Side-chain swaps in a nanobody against a SAM domain

An arginine on a helix of the target, long and positively charged, is the most distinctive residue of this site, which also includes several leucines and other charged side chains. The target is a SAM domain-containing protein from jawed vertebrates (Gnathostomata), possibly just one domain of it, and the binder is a nanobody.

Target sequence: GTQSKETLRQNLLLWSVADVATYISAAGFPEQAVAFRTQEIDGKSLLLMQRSDVLTGLSIRLGPALKIYERHVKMLQRTHFLDEEDDL

Starting nanobody: QVQLVESGGGLVQPGGRLRLSCAASGFVSSIDVMQWYRQSPGTERELVAAIDIKNGDTDYGDSVKGRFTISRDNAKTTVYLEMNSLKPEDTATYYCSADSKNPEYWGRGTQVTVSS

Structure prediction before any mutation:
Amino acid sequence: GTQSKETLRQNLLLWSVADVATYISAAGFPEQAVAFRTQEIDGKSLLLMQRSDVLTGLSIRLGPALKIYERHVKMLQRTHFLDEEDDL
Amino acid sequence: QVQLVESGGGLVQPGGRLRLSCAASGFVSSIDVMQWYRQSPGTERELVAAIDIKNGDTDYGDSVKGRFTISRDNAKTTVYLEMNSLKPEDTATYYCSADSKNPEYWGRGTQVTVSS
Repeated sequence: GTQSKETLRQNLLLWSVADVATYISAAGFPEQAVAFRTQEIDGKSLLLMQRSDVLTGLSIRLGPALKIYERHVKMLQRTHFLDEEDDL
Repeated sequence: QVQLVESGGGLVQPGGRLRLSCAASGFVSSIDVMQWYRQSPGTERELVAAIDIKNGDTDYGDSVKGRFTISRDNAKTTVYLEMNSLKPEDTATYYCSADSKNPEYWGRGTQVTVSS
């Protein structure tokens, strides 16, 4: 098979800092997206973030941090690893 | 490593109140956030309340906002959940958890049952 599948997907590894910030803003957290941009969080960084990095490492309020982690960061990480399993 | 021990659960009538405690021991200086989660059989674990140990910031699940209060006692490394106006749907096992730079820590849970 000749299917490197960049064309089908939202490859988190390729997300720039701006892509991450745009995603967080579009998810309903425009104020917190500033923190992601300030800390230069790109897609690779997002994949490696632990819960505590989001909850306490970005200097954002606890409530939004919990929602961002539980609803979005975990989901993006899980989706990435599931896709990677299929490719491997 | 950190150990977490919950206490204060029990049986209470609707409209009643309970106070849960979570005592942390071990390497407690590494803890950044402490939380209460709950789970009923057949459901996913649900965040009830959270507190940033260092700055005191809090957050609550929508279903308990206004009825439950999380607080801390830094002298004893204990976190409390004051539960007021309890309803049958609050029946669950309540778990304490702690986040640090290393692994997440969880207690064994304490049962809260709200029933006539």

Numbering is sequential along each chain and follows no antibody scheme. Every structure and every shift in binding described here comes from computation, with nothing measured.

The arginine is target R51. At the start, binder Q35 and Y37 hydrogen-bond to it, while D99 and E104 form salt bridges with it. Binder V33 rests against target L55 and L62, and binder D57 and K101 pair with target R61 and D53, respectively. Each mutant is made from the baseline, the best design so far, and compared with it.

1. D32E/D57N. In CDR1, binder D32 rests against target T56. In CDR2, D57 lies against target R61 and L62, with a salt bridge to the first and a hydrogen bond to the backbone of the second. The pair is predicted to be very harmful, and no reliable binding arrangement emerges. Losing the charge opposite R61 is a plausible cause, though the longer side chain at 32 may contribute.

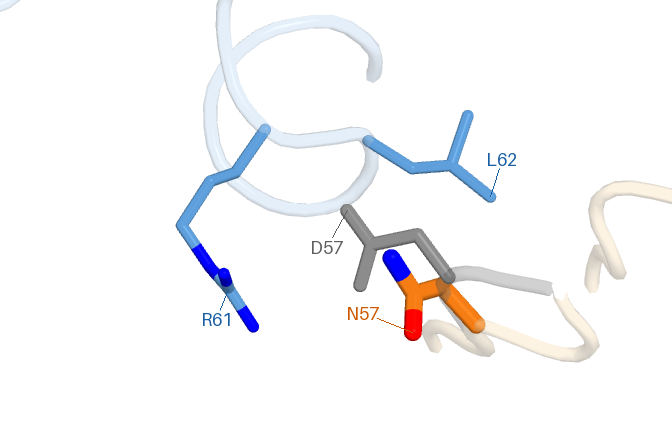
D57N beside target R61 and L62, with the old side chain gray, the new one orange and target residues blue. Each close-up shows one of several predicted models, with close polar atoms joined by dashes; some don't hold up in repeat predictions, and the text doesn't count them.

2. D32Y/D59Q. Binder D32 contacts target T56, and D59 in CDR2 sits against target G63 and L66. This mutant is computed to be strongly unfavorable, and its position on the target is uncertain. A bulky ring at 32 or the loss of an acid near a basic surface could each be responsible.

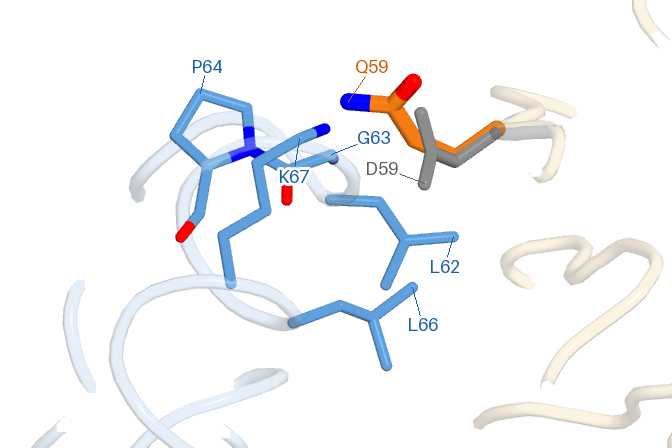
D59Q laid onto the baseline pose, near target G63, L66 and K67.

3. S100T/E104R. Both swaps are in CDR3, where the backbone of S100 hydrogen-bonds to target S52 and E104 forms a salt bridge with target R51. Together they are predicted to stabilize the complex, and the mutant becomes the baseline. T100 only grazes S52, while R104 lies against R51, bringing two positive charges close. These contacts do not explain the gain, and neither swap can be credited alone.

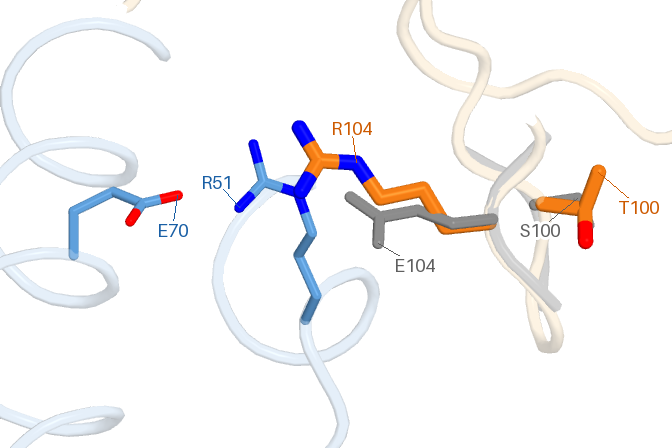
S100T/E104R with target R51 and E70.

4. R104P. Binder R104 lies alongside target R51 despite their like charges. Proline here is expected to hurt, so arginine stays. P104 still touches R51; elsewhere, framework residue Y37 gains a hydrogen bond to target E70, and binder D57 loses its close fit against target R61. Relieving the repulsion is apparently not enough, perhaps because proline constrains the loop and shifts how the nanobody sits.

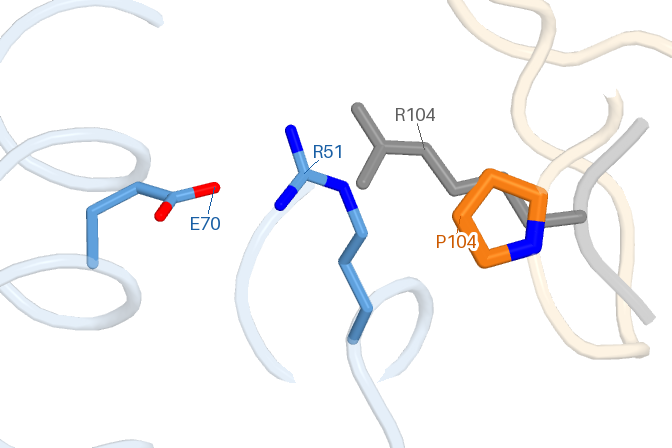
R104P with target R51 and E70.

5. I51V/D99T. Binder I51 in CDR2 has only marginal contact with target L62, whereas D99 in CDR3 presses against target R51 in a salt bridge. The combination is predicted to destabilize the complex severely, leaving no dependable model of the interface. Threonine cannot supply the charge that pairs with R51, which makes it the likelier culprit, although the smaller residue at 51 may also matter.

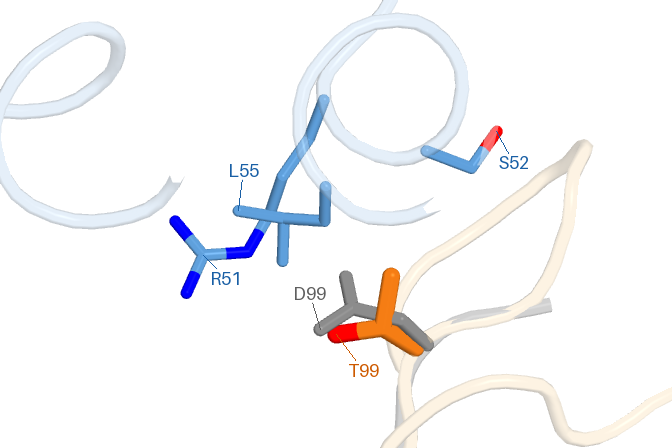
D99T laid onto the baseline pose, near target R51, S52 and L55.

6. D99N. This swap alters only binder D99, the salt-bridge partner of target R51. It is computed to be highly unfavorable, and the nanobody can no longer be placed with confidence. Asparagine has nearly the size and shape of aspartate and can still form hydrogen bonds, so the negative charge is probably what this position contributes.

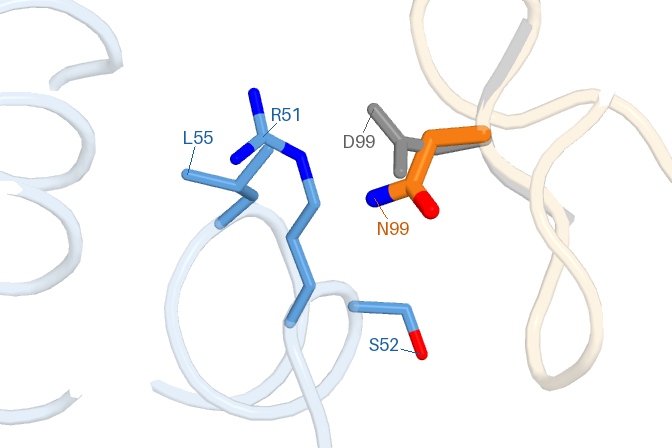
D99N overlaid on the baseline pose, with target R51, S52 and L55.

7. T100S/K101L. Binder T100 lightly touches target S52, and in this baseline the backbone of K101 hydrogen-bonds to the same serine. The mutant is predicted to be harmful and is dropped. S100 and L101 both merely brush S52, although binder D32 settles against target T56. The missing hydrogen bond, or the loss of a positive charge near target D53, may account for the result, but the two swaps are not separated.

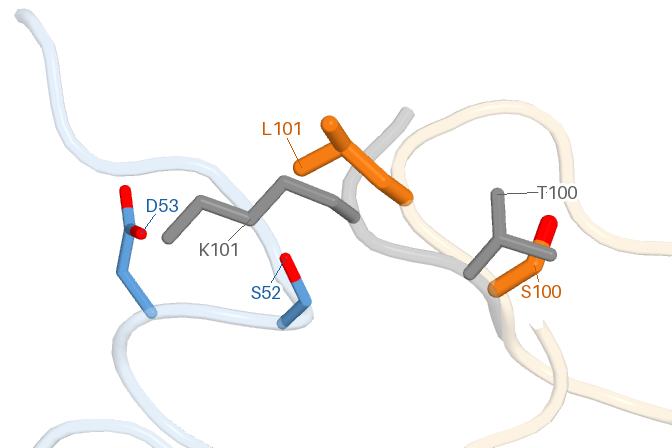
T100S/K101L with target S52 and D53.

8. T58Y. Binder T58 in CDR2 makes glancing contact with target L62. The swap is predicted to be harmless but brings no clear gain, so the baseline stands. Y58 touches L62 just as lightly, while binder D32 gains contact with target T56 and D99 fits less closely against target R51. The ring probably finds room without adding useful interface.

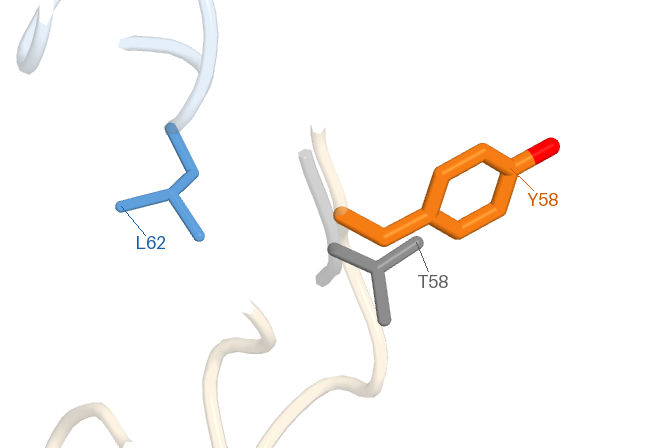
T58Y beside target L62.

9. V33E/D99T. Binder V33 in CDR1 nestles against target L55 and L62, and D99 pairs with target R51. These swaps are expected to hurt badly, and they yield no trustworthy bound structure. Placing a charge against two leucines is likely costly, but the acid at 99 is also gone, and that alone might account for the loss.

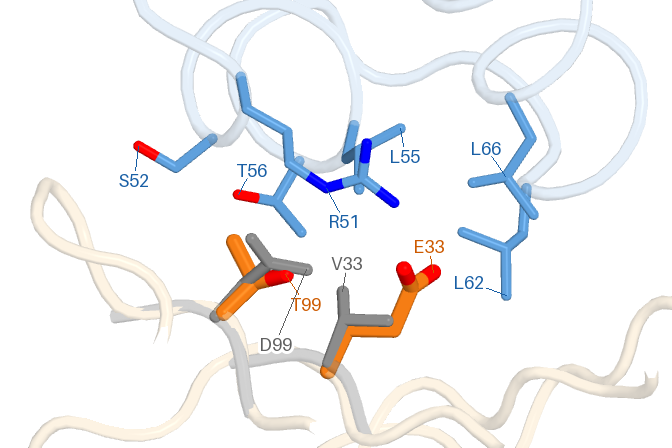
V33E/D99T laid onto the baseline pose, near target R51, L55 and L62.

10. T58V/D99Q. Binder T58 skims target L62, and D99 holds its salt bridge to target R51. The mutant is computed to be very unfavorable, with no well-defined docking. Glutamine is polar and reaches farther than aspartate, but it is neutral, so the result fits a need for charge at 99. The share owed to valine is unknown.

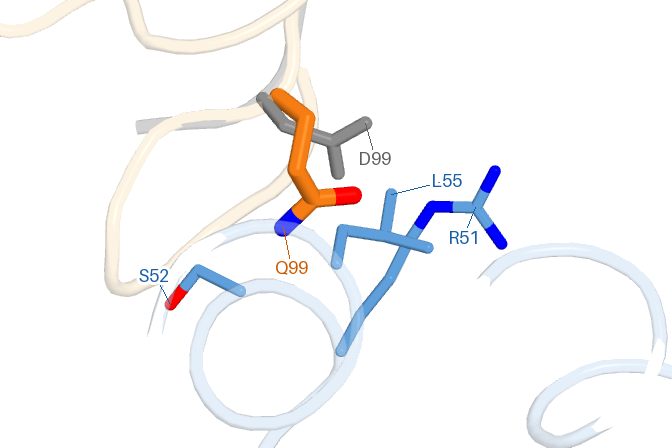
D99Q overlaid on the baseline pose, with target R51, S52 and L55.

11. K101D/R104K. Binder K101 hydrogen-bonds through its backbone to target S52, and R104 flanks target R51. The pair is predicted to destabilize the complex greatly, and new contacts cannot be assigned. Aspartate at 101 may repel target D53, while lysine at 104 keeps the charge but lacks the flat end group of arginine. Either change could matter.

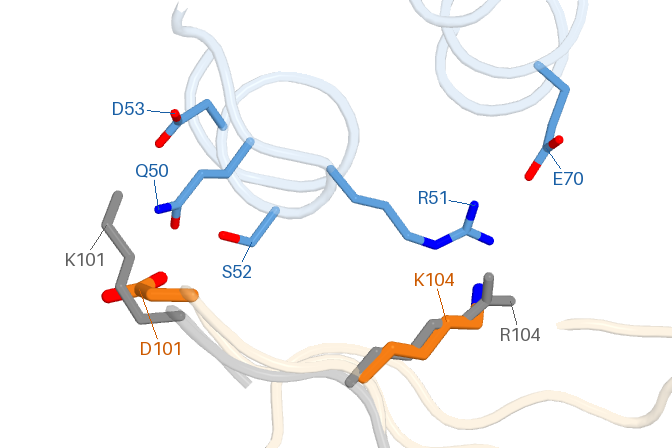
K101D/R104K laid onto the baseline pose, near target R51, S52, D53 and E70.

12. Q35L/D52N. Binder Q35 in CDR1 hydrogen-bonds to target R51, and D52 in CDR2 just reaches target T56 and L62. This mutant is computed to be favorable and is carried forward as the baseline. L35 gives up the hydrogen bond and lightly touches target R51 and L66, while N52 keeps the faint contacts of the aspartate. Both swaps reduce polarity beside target leucines, which may make it easier to exclude water there, though their separate effects are unknown.

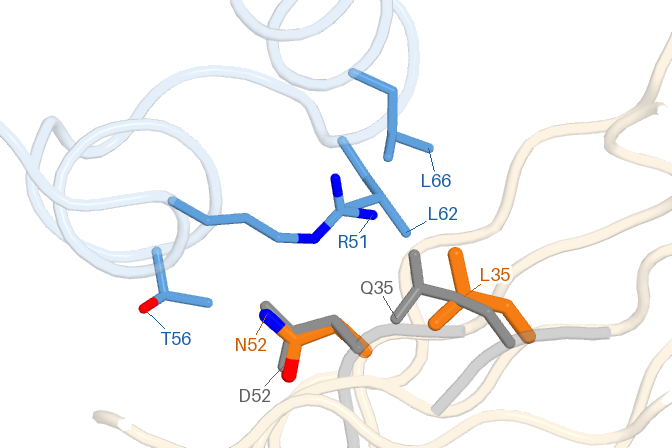
Q35L/D52N with target R51, T56, L62 and L66.

13. D59K/T100I. In the new baseline, binder D59 sits against target G63 and L66 and also forms a salt bridge with target K67; T100 grazes target S52. The swaps are predicted to be severely harmful, and the binding mode is unresolved. Lysine at 59 would turn attraction to K67 into repulsion, a reasonable explanation, although isoleucine at 100 may add to it.

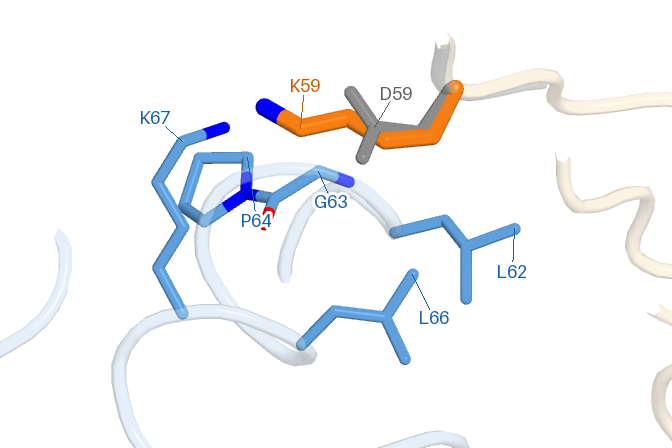
D59K overlaid on the baseline pose, with target G63, L66 and K67.

14. T58Y. This swap recurs on the current baseline, where binder T58 still makes scant contact with target L62. It is expected neither to help nor to hurt, and it is not kept. Y58 stays at the fringe of L62, and binder D59 loses its close contact with target L66. Similar results in two backgrounds suggest that position 58 is peripheral.

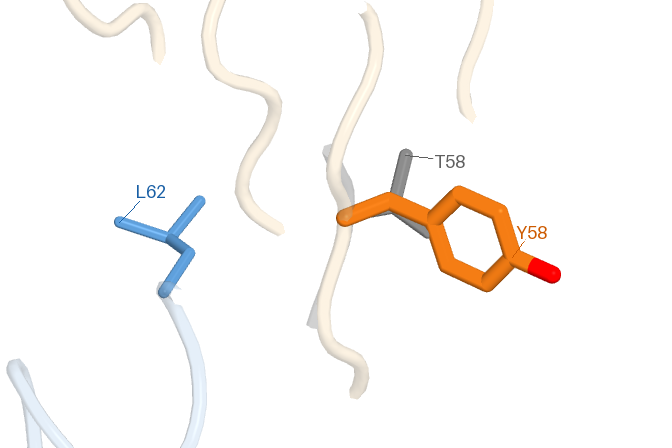
T58Y next to target L62.

15. D99S. Binder D99 remains tucked against target R51 in a salt bridge. Serine in its place is predicted to destabilize the complex sharply, and no credible placement is found. A small hydroxyl apparently substitutes for the carboxylate no better than an amide does, again pointing to the charge.

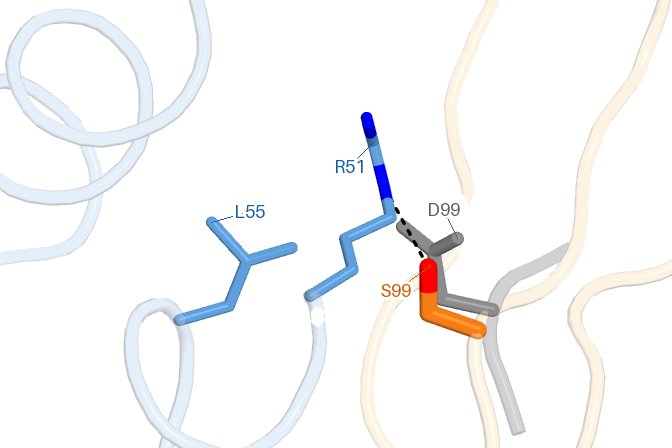
D99S with target R51 and L55.

16. D32L. In this baseline, binder D32 only brushes target T56. Leucine is predicted to be helpful, and it joins the baseline. L32 makes light contact with target S52 and T56. The gain belongs to this single swap, but such faint contacts explain little of it. One possibility is that a nonpolar side chain is cheaper than an unpaired acid to shield partly from water.

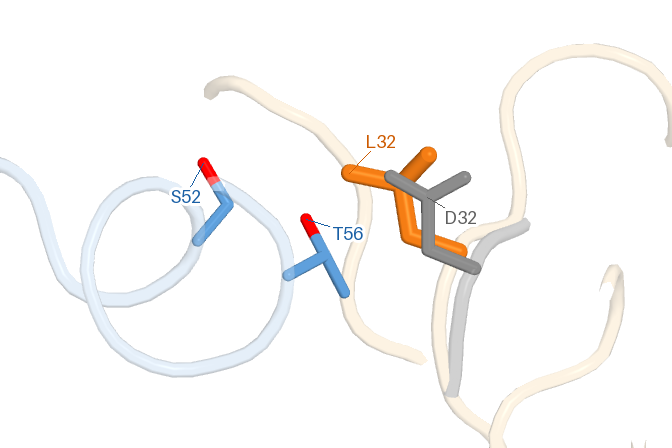
D32L with target S52 and T56.

17. A50F/R104K. Binder A50 in CDR2 is just within reach of target L62 and L66, and R104 lies along target R51. The mutant is expected to hurt greatly, and its interface cannot be modelled reliably. Phenylalanine suits leucines chemically, but there may be too little room for its ring. R104K, also present in mutant 11, could be responsible as well.

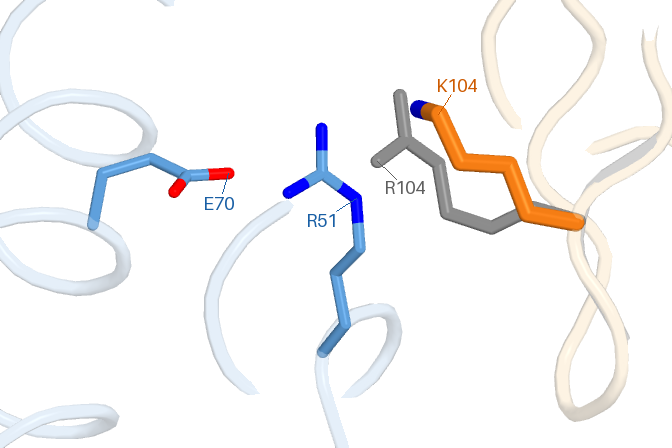
R104K laid onto the baseline pose, near target R51 and E70.

18. A50W/D59Y. Binder A50 lightly contacts target L62 and L66, while D59 rests on target G63 and L66. The pair is computed to be strongly unfavorable, with no settled arrangement of the two chains. Two large rings directed at the same patch probably crowd it, and the acid near target K67 is lost too.

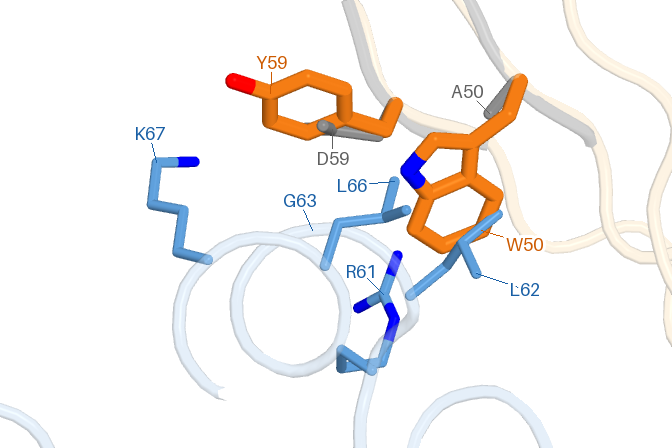
A50W/D59Y overlaid on the baseline pose, with target L62, G63, L66 and K67.

19. L35Q/T100D. Binder L35 skims target R51 and L66, and T100 does the same at target S52. These swaps are predicted to be harmful, so the baseline is unchanged. Q35 regains its hydrogen bond to R51, and D100 remains in faint contact with S52. The restored bond may be worth less than a nonpolar residue at 35, or the new acid may be poorly suited to the neighborhood of target D53.

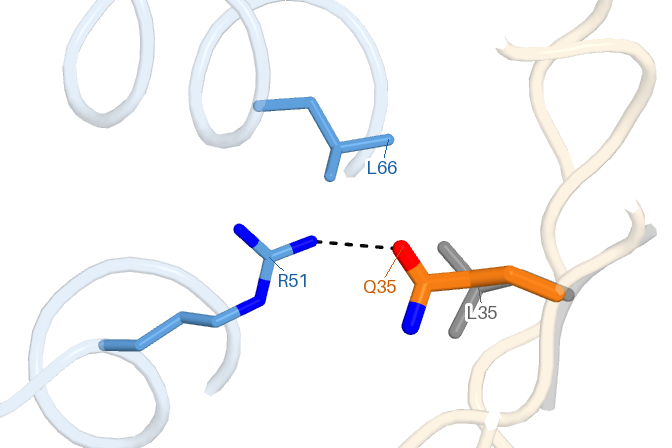
L35Q with target R51 and L66.

The best design overall is mutant 16, which carries D32L/Q35L/D52N/S100T/E104R. Its binding is computed to be far more favorable than that of the starting nanobody, and its interface is predicted with confidence.

Final sequence: QVQLVESGGGLVQPGGRLRLSCAASGFVSSILVMLWYRQSPGTERELVAAINIKNGDTDYGDSVKGRFTISRDNAKTTVYLEMNSLKPEDTATYYCSADTKNPRYWGRGTQVTVSS

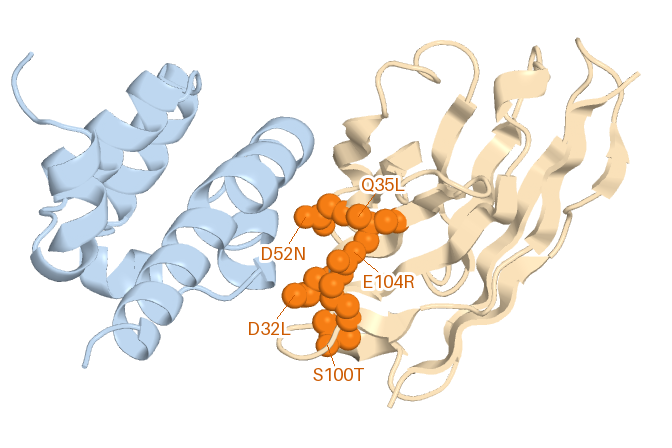
The whole final complex, with the target pale blue, the binder pale orange and the side chains that differ from the start as orange spheres.

Above all, the predictions favor an aspartate at binder position 99, opposite target R51. Every mutant that removes it is computed to be much worse, including the single swaps to asparagine and serine. The rest of the modelled interface relies on a compact hydrophobic V33 against target L55 and L62, an acidic D57 at target R61 and the L62 backbone, an acidic D59 against target G63 and L66 near K67, and a basic K101 at target S52 and D53. Mutants altering these four all fare worse, though each also carries a second swap. At 104, arginine beside target R51 is favored over proline despite the like charge; it arrives together with threonine at 100, and the contacts leave their joint benefit unexplained.

Around these anchors, the predictions favor less polar side chains: leucine at binder position 32, and leucine at 35 together with asparagine at 52. Position 58 accepts tyrosine without benefit. The clearest thing to avoid is a neutral residue at 99. On the weaker evidence of paired swaps, the predictions also argue against a charge at 33, loss of the acids at 57 and 59, an acid or leucine at 101, lysine at 104 and large aromatic rings at 50.